Substitutions in a minibinder against the terminase small subunit

Target, the terminase small subunit: MAKAKRPVGRPTTYSQETADKICELIARGMSLRAICSSADMPAGGTVHRWLAEHQDFQEQYARAREEQADGFADEIIDIADSVAPETGEVAKAKLQIDARKWKASKLAPKKYGEKLELDADMRVKVETRSLEDIFK

Starting binder: SEIAVAYRFLSVMMAVSDNWESYSEEKQERLAEVVREKFGERGIEIPKEDAGDFIIDDLPDFVITLIDYPTEEDVETMREMADRVEAIINQ

Computed backbone of the complex, before any changes:
Amino acid sequence: MAKAKRPVGRPTTYSQETADKICELIARGMSLRAICSSADMPAGGTVHRWLAEHQDFQEQYARAREEQADGFADEIIDIADSVAPETGEVAKAKLQIDARKWKASKLAPKKYGEKLELDADMRVKVETRSLEDIFK
Amino acid sequence: SEIAVAYRFLSVMMAVSDNWESYSEEKQERLAEVVREKFGERGIEIPKEDAGDFIIDDLPDFVITLIDYPTEEDVETMREMADRVEAIINQ
Repeated sequence: MAKAKRPVGRPTTYSQETADKICELIARGMSLRAICSSADMPAGGTVHRWLAEHQDFQEQYARAREEQADGFADEIIDIADSVAPETGEVAKAKLQIDARKWKASKLAPKKYGEKLELDADMRVKVETRSLEDIFK
Repeated sequence: SEIAVAYRFLSVMMAVSDNWESYSEEKQERLAEVVREKFGERGIEIPKEDAGDFIIDDLPDFVITLIDYPTEEDVETMREMADRVEAIINQ
């Protein structure tokens, strides 16, 4: 008797074709969360498992994330160049830029890691003081 | 102000995500419950076993979504998450 087929649903078996599509979408600027929201795509946990199990995919994915981070760096320049000179608009642009800098440091720690390591050292000193104050 | 709320939210989320591995399992579980709850309210189901990976890798996207063009509901979400997460961190 043949084994029962896998139920119709999200992919759970590694496929290089799916891995390539994931990396293409990442490089184009989609988040992994957005990619995994499609029923045709693996769940996020499945993708993380594939990254742990398949070194070629891990390397491909890292390059795709670096491409996305480079796009965020360009976007940051566009925000700064387009911001109106009013105080509220400048404050909003700064907020948007700071959040994108944070994402870029997560996406490409090798390329943006000197910023992240410097920021992390400064954040660790500030957060260490803050955590000590918080936990008093 | 709305910008001040968003900046506090960003700071708290950065702290959680960047220091995730330093928190105890108990603290991680409580933080994950808040994050899973708020993602779920927006239609994003995060399995319990995946919460840490989402907090490390995907939280920046959630934060950017909320700060860019917040609705009044988004401002309340940012305020509530920052309050609840900060309270857990401080325990």

All structures and effects on binding described here were computed, not measured.

1. With tyrosine in place of Asp53, in helix 3 of the binder, predicted affinity rose. The aspartate had rested against target His48, while the larger ring covered both His48 and Gly45, probably burying more surface. Next door, binder Phe54 gained contact with target Leu32 and Gly44, although hydrogen bonds to target Trp102 and Lys106 were lost elsewhere. This mutant became the reference, the design on which further substitutions were made and judged.

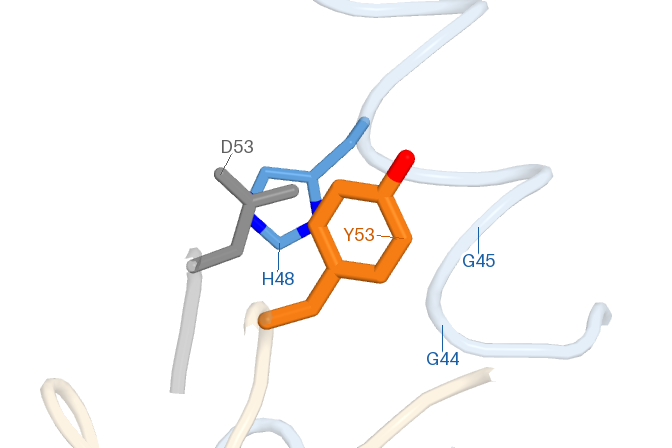
Tyrosine (new, orange) in place of binder Asp53 (old, gray), beside target Gly44, Gly45 and His48 (blue). Here and below, any dashes link polar atoms that lie close in one sampled model; the text follows the consensus of the predictions, so the two can differ.

2. Leucine in place of Asp50, in the loop before helix 3, scored far below the reference. The aspartate had hydrogen-bonded to the backbone of target Gly45, which a leucine side chain cannot do, and leucine found no lasting partner. Binder Phe54 also left target Leu32 and Gly44, and binder Asp57 lost its salt bridge to target Arg65, suggesting that the loop helped seat the helix.

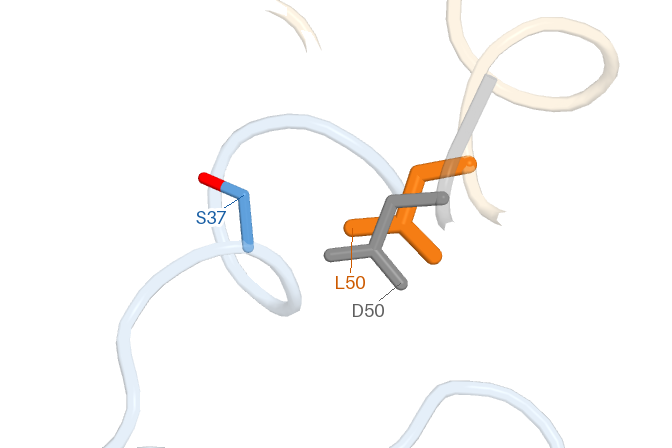
Leucine in place of Asp50, with target Ser37 and the old binder overlaid on the new pose.

3. Glutamate in place of Asp18 in helix 1, together with leucine in place of loop residue Ile46, left predicted affinity essentially unchanged. Both preserved the existing chemistry: glutamate kept the salt bridge to target Lys106, and leucine still lay against target Arg33. An added contact between the glutamate and target Leu116 brought no evident benefit, and neither substitution was kept.

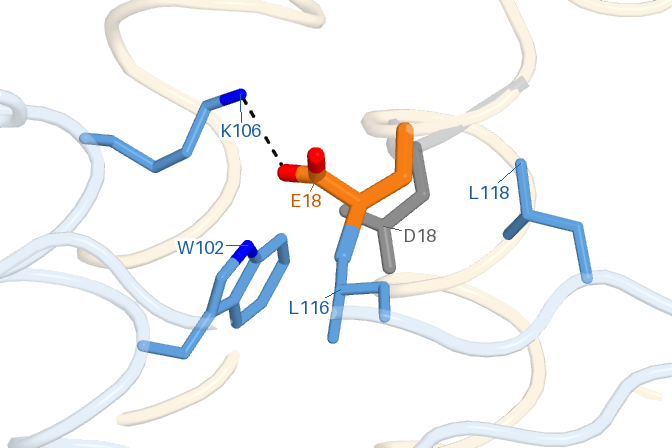
Glutamate in place of Asp18 near target Trp102, Lys106, Leu116 and Leu118, with the old binder overlaid on the new pose.

4. Serine in place of Tyr53 was computed to be unfavorable. The short side chain still met target His48 but no longer reached Gly45, and binder Phe54 lost touch with target Leu32. Since serine also carries a hydroxyl, tyrosine's advantage seemed to depend on the size and reach of its ring.

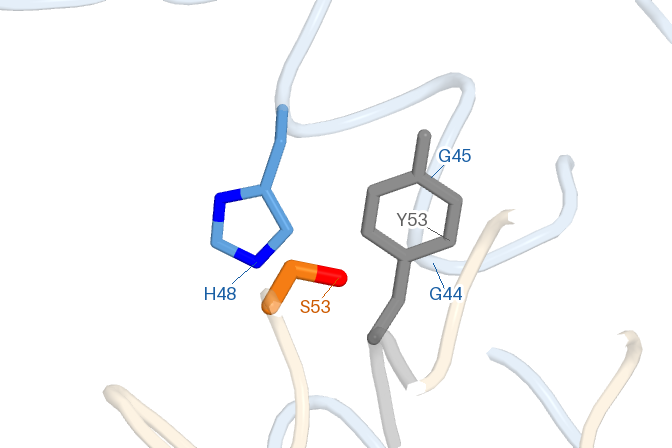
Serine in place of Tyr53, beside target Gly44, Gly45 and His48.

5. A mutant with asparagine in place of Ile46 and phenylalanine in place of Tyr53 scored below the reference. The polar asparagine gave up isoleucine's contact with target Arg33. The phenylalanine ring moved from target Gly45 and His48 to Leu32 and Gly44, the same residues that binder Phe54 lost. The two rings may have competed for one patch, but the cost could not be assigned to either substitution alone.

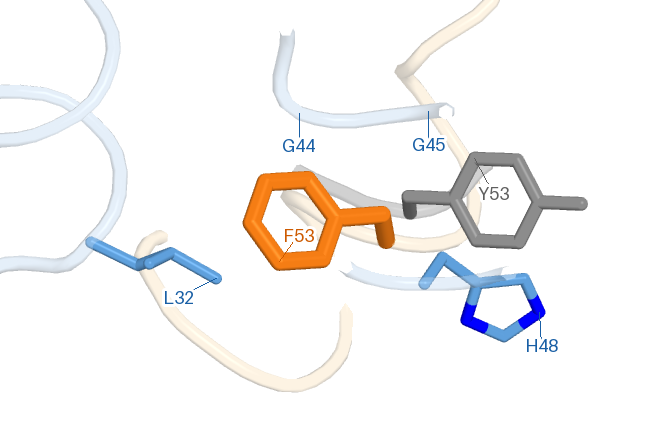
Phenylalanine in place of Tyr53, with target Leu32, Gly44, Gly45 and His48.

6. Glutamine in place of Asp58, in helix 3, made predicted affinity fall. The aspartate had lain against target Arg33 and formed a salt bridge with it. The neutral amide leaned on target Leu32 instead, and binder Tyr53 slipped off target Gly45. Losing the charge pair with the arginine was the likeliest cause.

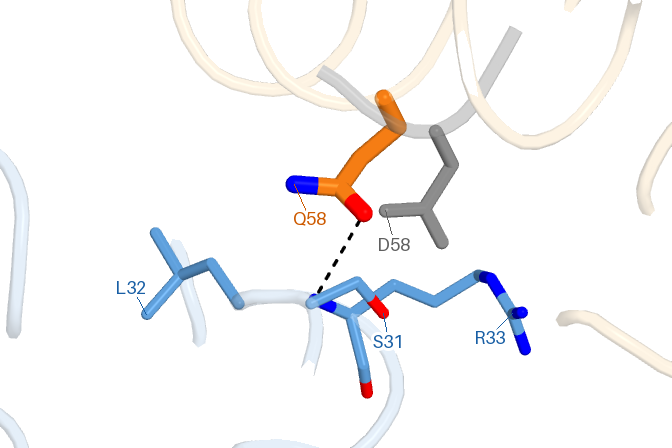
Glutamine in place of Asp58, near target Ser31, Leu32 and Arg33.

7. Lysine in place of Asp50 was computed to be strongly unfavorable. It only grazed target Gly45, where aspartate had bonded to the backbone. Binder Tyr53 lost target Gly45 as well, and binder Phe54 lost target Leu32 and Gly44. Like leucine, lysine cannot accept a hydrogen bond with its side chain, so the position appeared to need a short acceptor, and polarity alone was not enough.

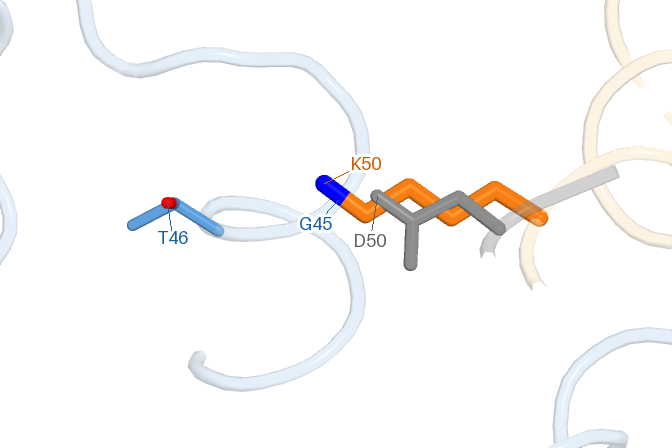
Lysine in place of Asp50 near target Gly45 and Thr46, with the old binder overlaid on the new pose.

8. Phenylalanine in place of Tyr23 scored about level with the reference. Neither ring made a persistent contact with the target from this binder loop, so removing the hydroxyl presumably cost the interface nothing. Tyrosine was retained.

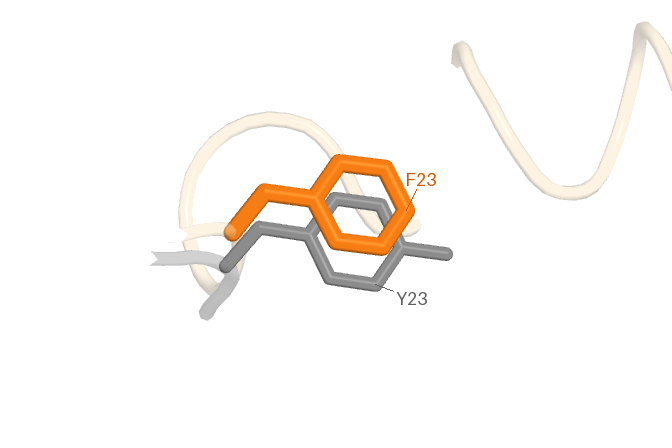
Phenylalanine in place of Tyr23, with no target residue near enough to draw.

9. With threonine in place of Phe54, predicted affinity fell. From helix 3, the phenyl ring had spanned target Leu32, Arg33, Cys36 and Gly44, whereas threonine only brushed Arg33. The small, partly polar side chain probably left this patch poorly covered, and a new contact between binder Ile64 and target Phe72 did not make up for it.

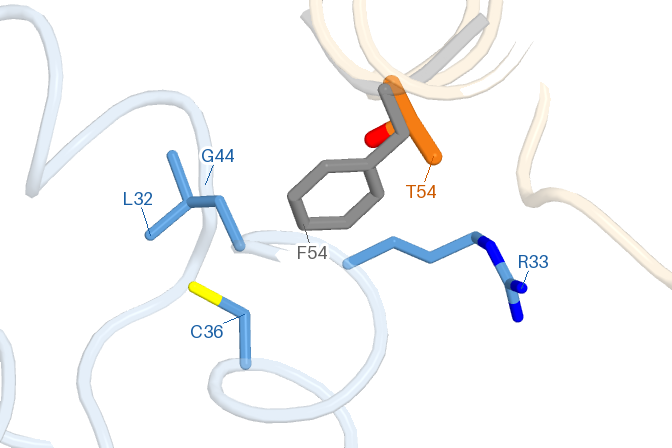
Threonine in place of Phe54, facing target Leu32, Arg33, Cys36 and Gly44.

10. Lysine in place of Ala6 in helix 1, combined with phenylalanine in place of Ile64 in helix 3, scored far below the reference. Position 6 still touched target Leu95. At position 64, the ring kept target Arg100 but traded Ala99 and Lys103 for Phe72. The binder shifted on the target, and its Asp58 lost the salt bridge to target Arg33. The ring may have been too bulky, though a charge beside the target's leucine could also have contributed.

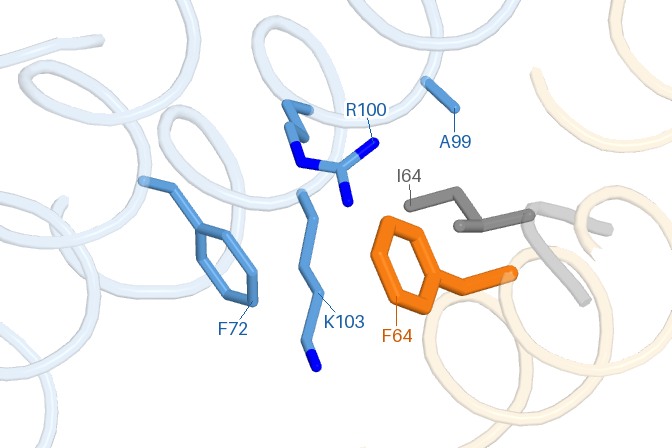
Phenylalanine in place of Ile64, among target Phe72, Ala99, Arg100 and Lys103.

11. Phenylalanine in place of Asp50, paired with threonine in place of Phe54, was computed to be unfavorable. The new ring lay against target Arg49, but the hydrogen bond to the backbone of target Gly45 was gone, and threonine made only a glancing contact with target His48. Threonine had already scored below the reference alone. The contacts did not clearly explain why this pair cost less than leucine or lysine at position 50.

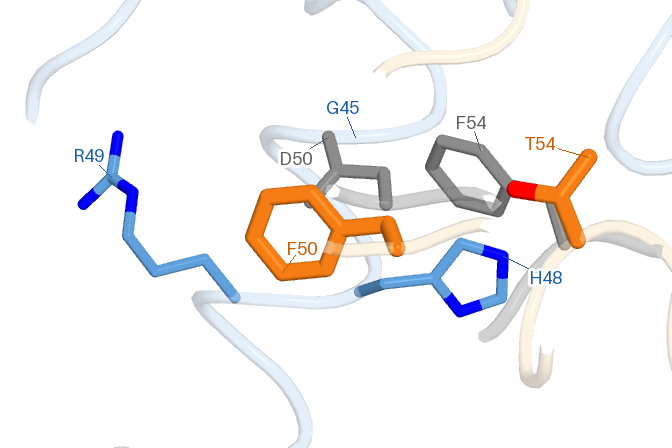
Phenylalanine in place of Asp50 and threonine in place of Phe54 near target Gly45, His48 and Arg49, with the old binder overlaid on the new pose.

12. Serine in place of Asp61 in helix 3, with asparagine in place of Tyr69 in the following loop, scored above the reference. Serine replaced a salt bridge to target Lys103 with a hydrogen bond. Asparagine hydrogen-bonded to target Lys92, which tyrosine had only skimmed, while the backbones of binder Ile67 and Asp68 released that lysine. Binder Asp58 also gained a bond to target Ser31. Compact polar groups may have fitted the two lysines better, but neither substitution was tested alone. Both passed into the new reference.

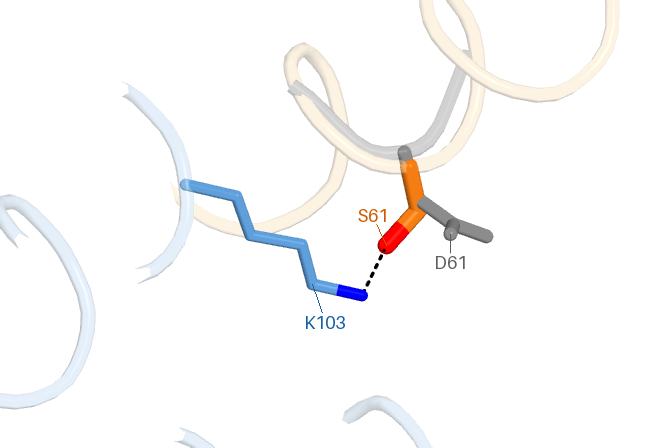
Serine in place of Asp61, beside target Lys103.

13. With glutamine in place of Met14 in helix 1 and asparagine in place of Tyr53, predicted affinity fell. Glutamine stayed against target Trp102, though as a more polar partner for the indole than methionine. Asparagine kept target His48 but lost Gly44 and Gly45, and binder Asp50 lost its bond to the backbone of target Gly44. This resembled the result with serine at position 53, although glutamine may have shared the cost.

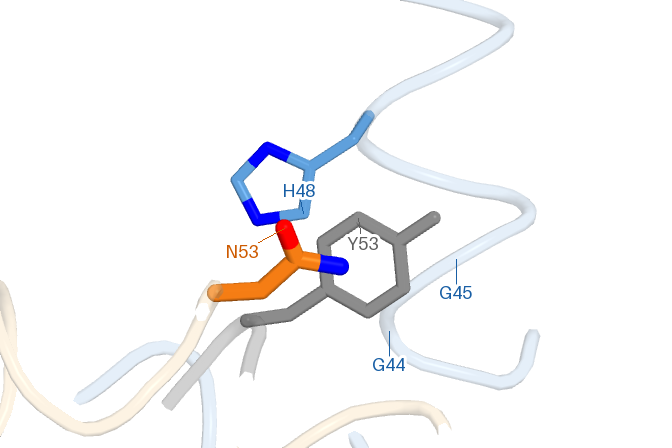
Asparagine in place of Tyr53, with target Gly44, Gly45 and His48.

14. Tryptophan in place of Asp58 and methionine in place of Leu59 were together computed to be strongly unfavorable. Methionine touched target Trp102 as leucine had. Tryptophan lay against target Arg33 but could not supply aspartate's salt bridge, and the hydrogen bond to target Ser31 disappeared. Binder Ile46, Asp50 and Phe54 lost contacts too. Given the earlier glutamine mutant, position 58 was the more likely source of the drop.

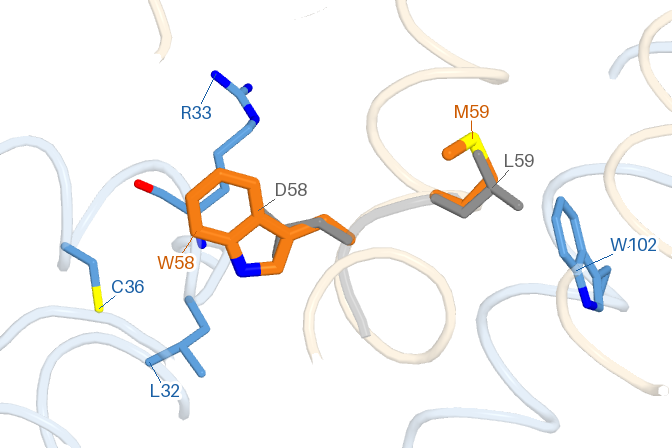
Tryptophan in place of Asp58 and methionine in place of Leu59 near target Leu32, Arg33, Cys36 and Trp102, with the old binder overlaid on the new pose.

15. Serine in place of Asp57, in helix 3, scored below the reference. The aspartate had been only loosely in touch with target Leu32, His48 and Arg65, and serine retained just a faint contact with Arg65. Such small changes explained little, though a lost attraction between the carboxylate and the arginine was plausible.

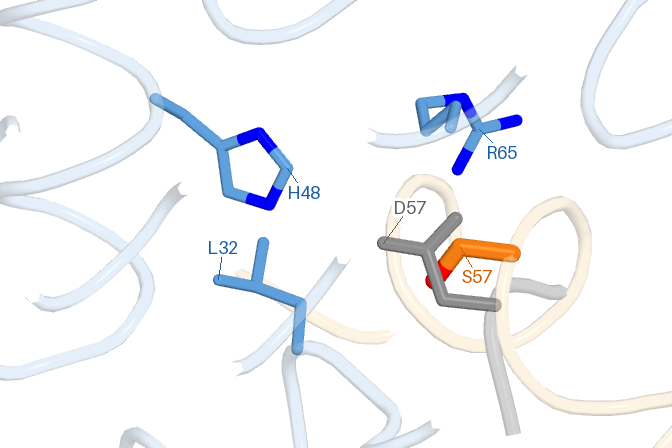
Serine in place of Asp57, near target Leu32, His48 and Arg65.

16. With isoleucine in place of Ala6, predicted affinity rose. Both residues met target Leu95, and the larger hydrocarbon probably covered it more fully. Changes elsewhere may also have mattered: binder Asp57 gained a hydrogen bond to target His48 and contact with target Leu32, while binder Asp58 lost its bond to target Ser31. This mutant became the reference.

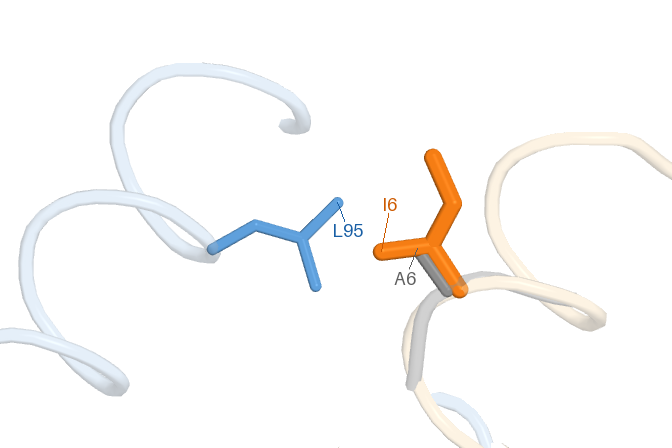
Isoleucine in place of Ala6 beside target Leu95, with the old binder overlaid on the new pose.

17. Isoleucine in place of Phe54 scored far below the reference. Of the ring's target partners, Leu32, Arg33, Cys36 and Gly44, it kept only Arg33, and binder Asp57 lost hydrogen bonds to target Tyr61 and Arg65. Taken with the threonine mutant, this suggested that the patch needed the reach of a flat ring as well as hydrophobicity.

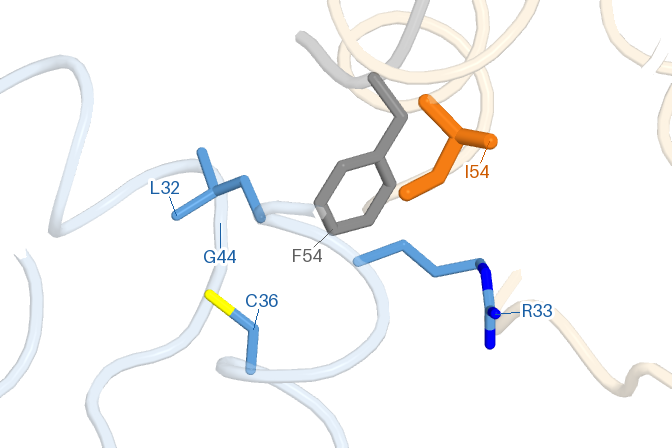
Isoleucine in place of Phe54, facing target Leu32, Arg33, Cys36 and Gly44.

18. With histidine in place of Tyr7 in helix 1 and glutamine in place of Pro60 in helix 3, predicted affinity fell sharply. The shorter histidine stayed against target Leu95 but lost tyrosine's hydrogen bond to target Asp98. Glutamine kept proline's contacts with target Trp102, Lys103 and Lys106, yet nearby binder Asp57 lost its bonds to target Tyr61 and Arg65. The missing hydroxyl, the loss of proline's rigidity, or both could have been responsible.

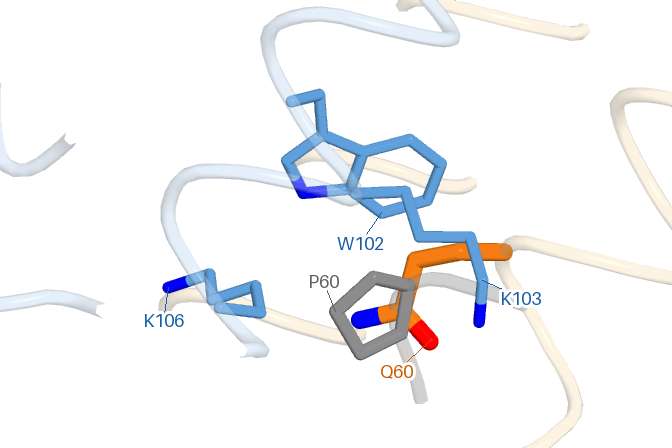
Glutamine in place of Pro60, with target Trp102, Lys103 and Lys106.

19. Aspartate in place of loop residue Ile44 was computed to be strongly unfavorable. Nonpolar contact with target Arg33 gave way to a salt bridge, while binder Asp57 lost hydrogen bonds to target His48 and Tyr61 and paired with Arg65. Binder Asp58 already sat by target Arg33, so another carboxylate may have been worth less than hydrophobic cover for the arginine's side chain. The substitution was not kept.

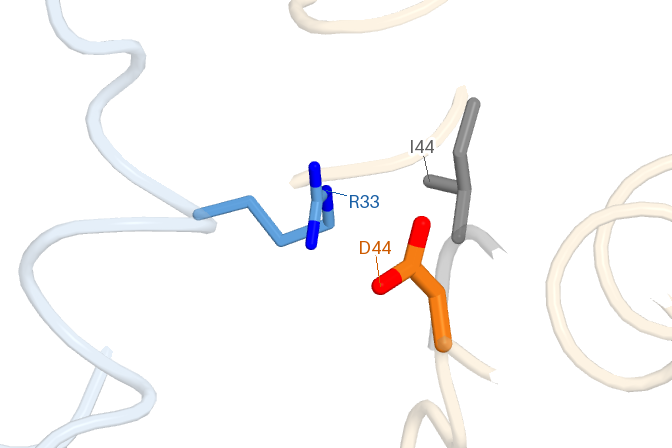
Aspartate in place of Ile44, beside target Arg33.

The best design overall was mutant 16, carrying Ile6, Tyr53, Ser61 and Asn69. It scored far above the starting binder, and its interface was predicted with confidence.

Final binder: SEIAVIYRFLSVMMAVSDNWESYSEEKQERLAEVVREKFGERGIEIPKEDAGYFIIDDLPSFVITLIDNPTEEDVETMREMADRVEAIINQ

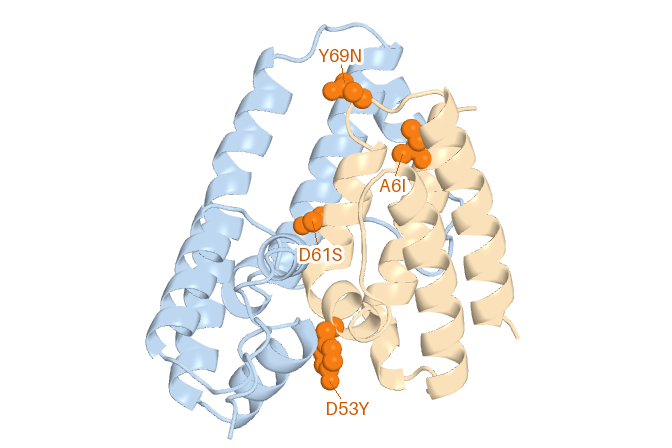
The final complex, with the target in pale blue, the binder in pale orange and side chains that differ from the start as orange spheres.

Against the target surface running from Leu32 to His48, the predictions favored two aromatic residues in binder helix 3: Tyr53 over target Gly44, Gly45 and His48, and Phe54 over target Leu32, Arg33, Cys36 and Gly44. Around these they favored short acidic side chains, with binder Asp50 at the backbone of the target's glycines, binder Asp57 by target His48, Tyr61 and Arg65, and binder Asp58 by target Arg33. Nonpolar Ile44 was preferred as the binder's cover for that arginine.

Along the target helix from Ala91 to Lys106, the predictions favored isoleucine at binder position 6 against target Leu95 and, as a pair, small neutral polar residues at binder positions 61 and 69. Binder Tyr7, Met14, Pro60 and Ile64 also lined this helix and appeared worth keeping, though each was changed only alongside another residue. The changes to avoid were smaller side chains at binder positions 53 and 54, loss of the carboxylates at 50, 57 and 58, and an acid at 44, even though it formed a salt bridge in the model.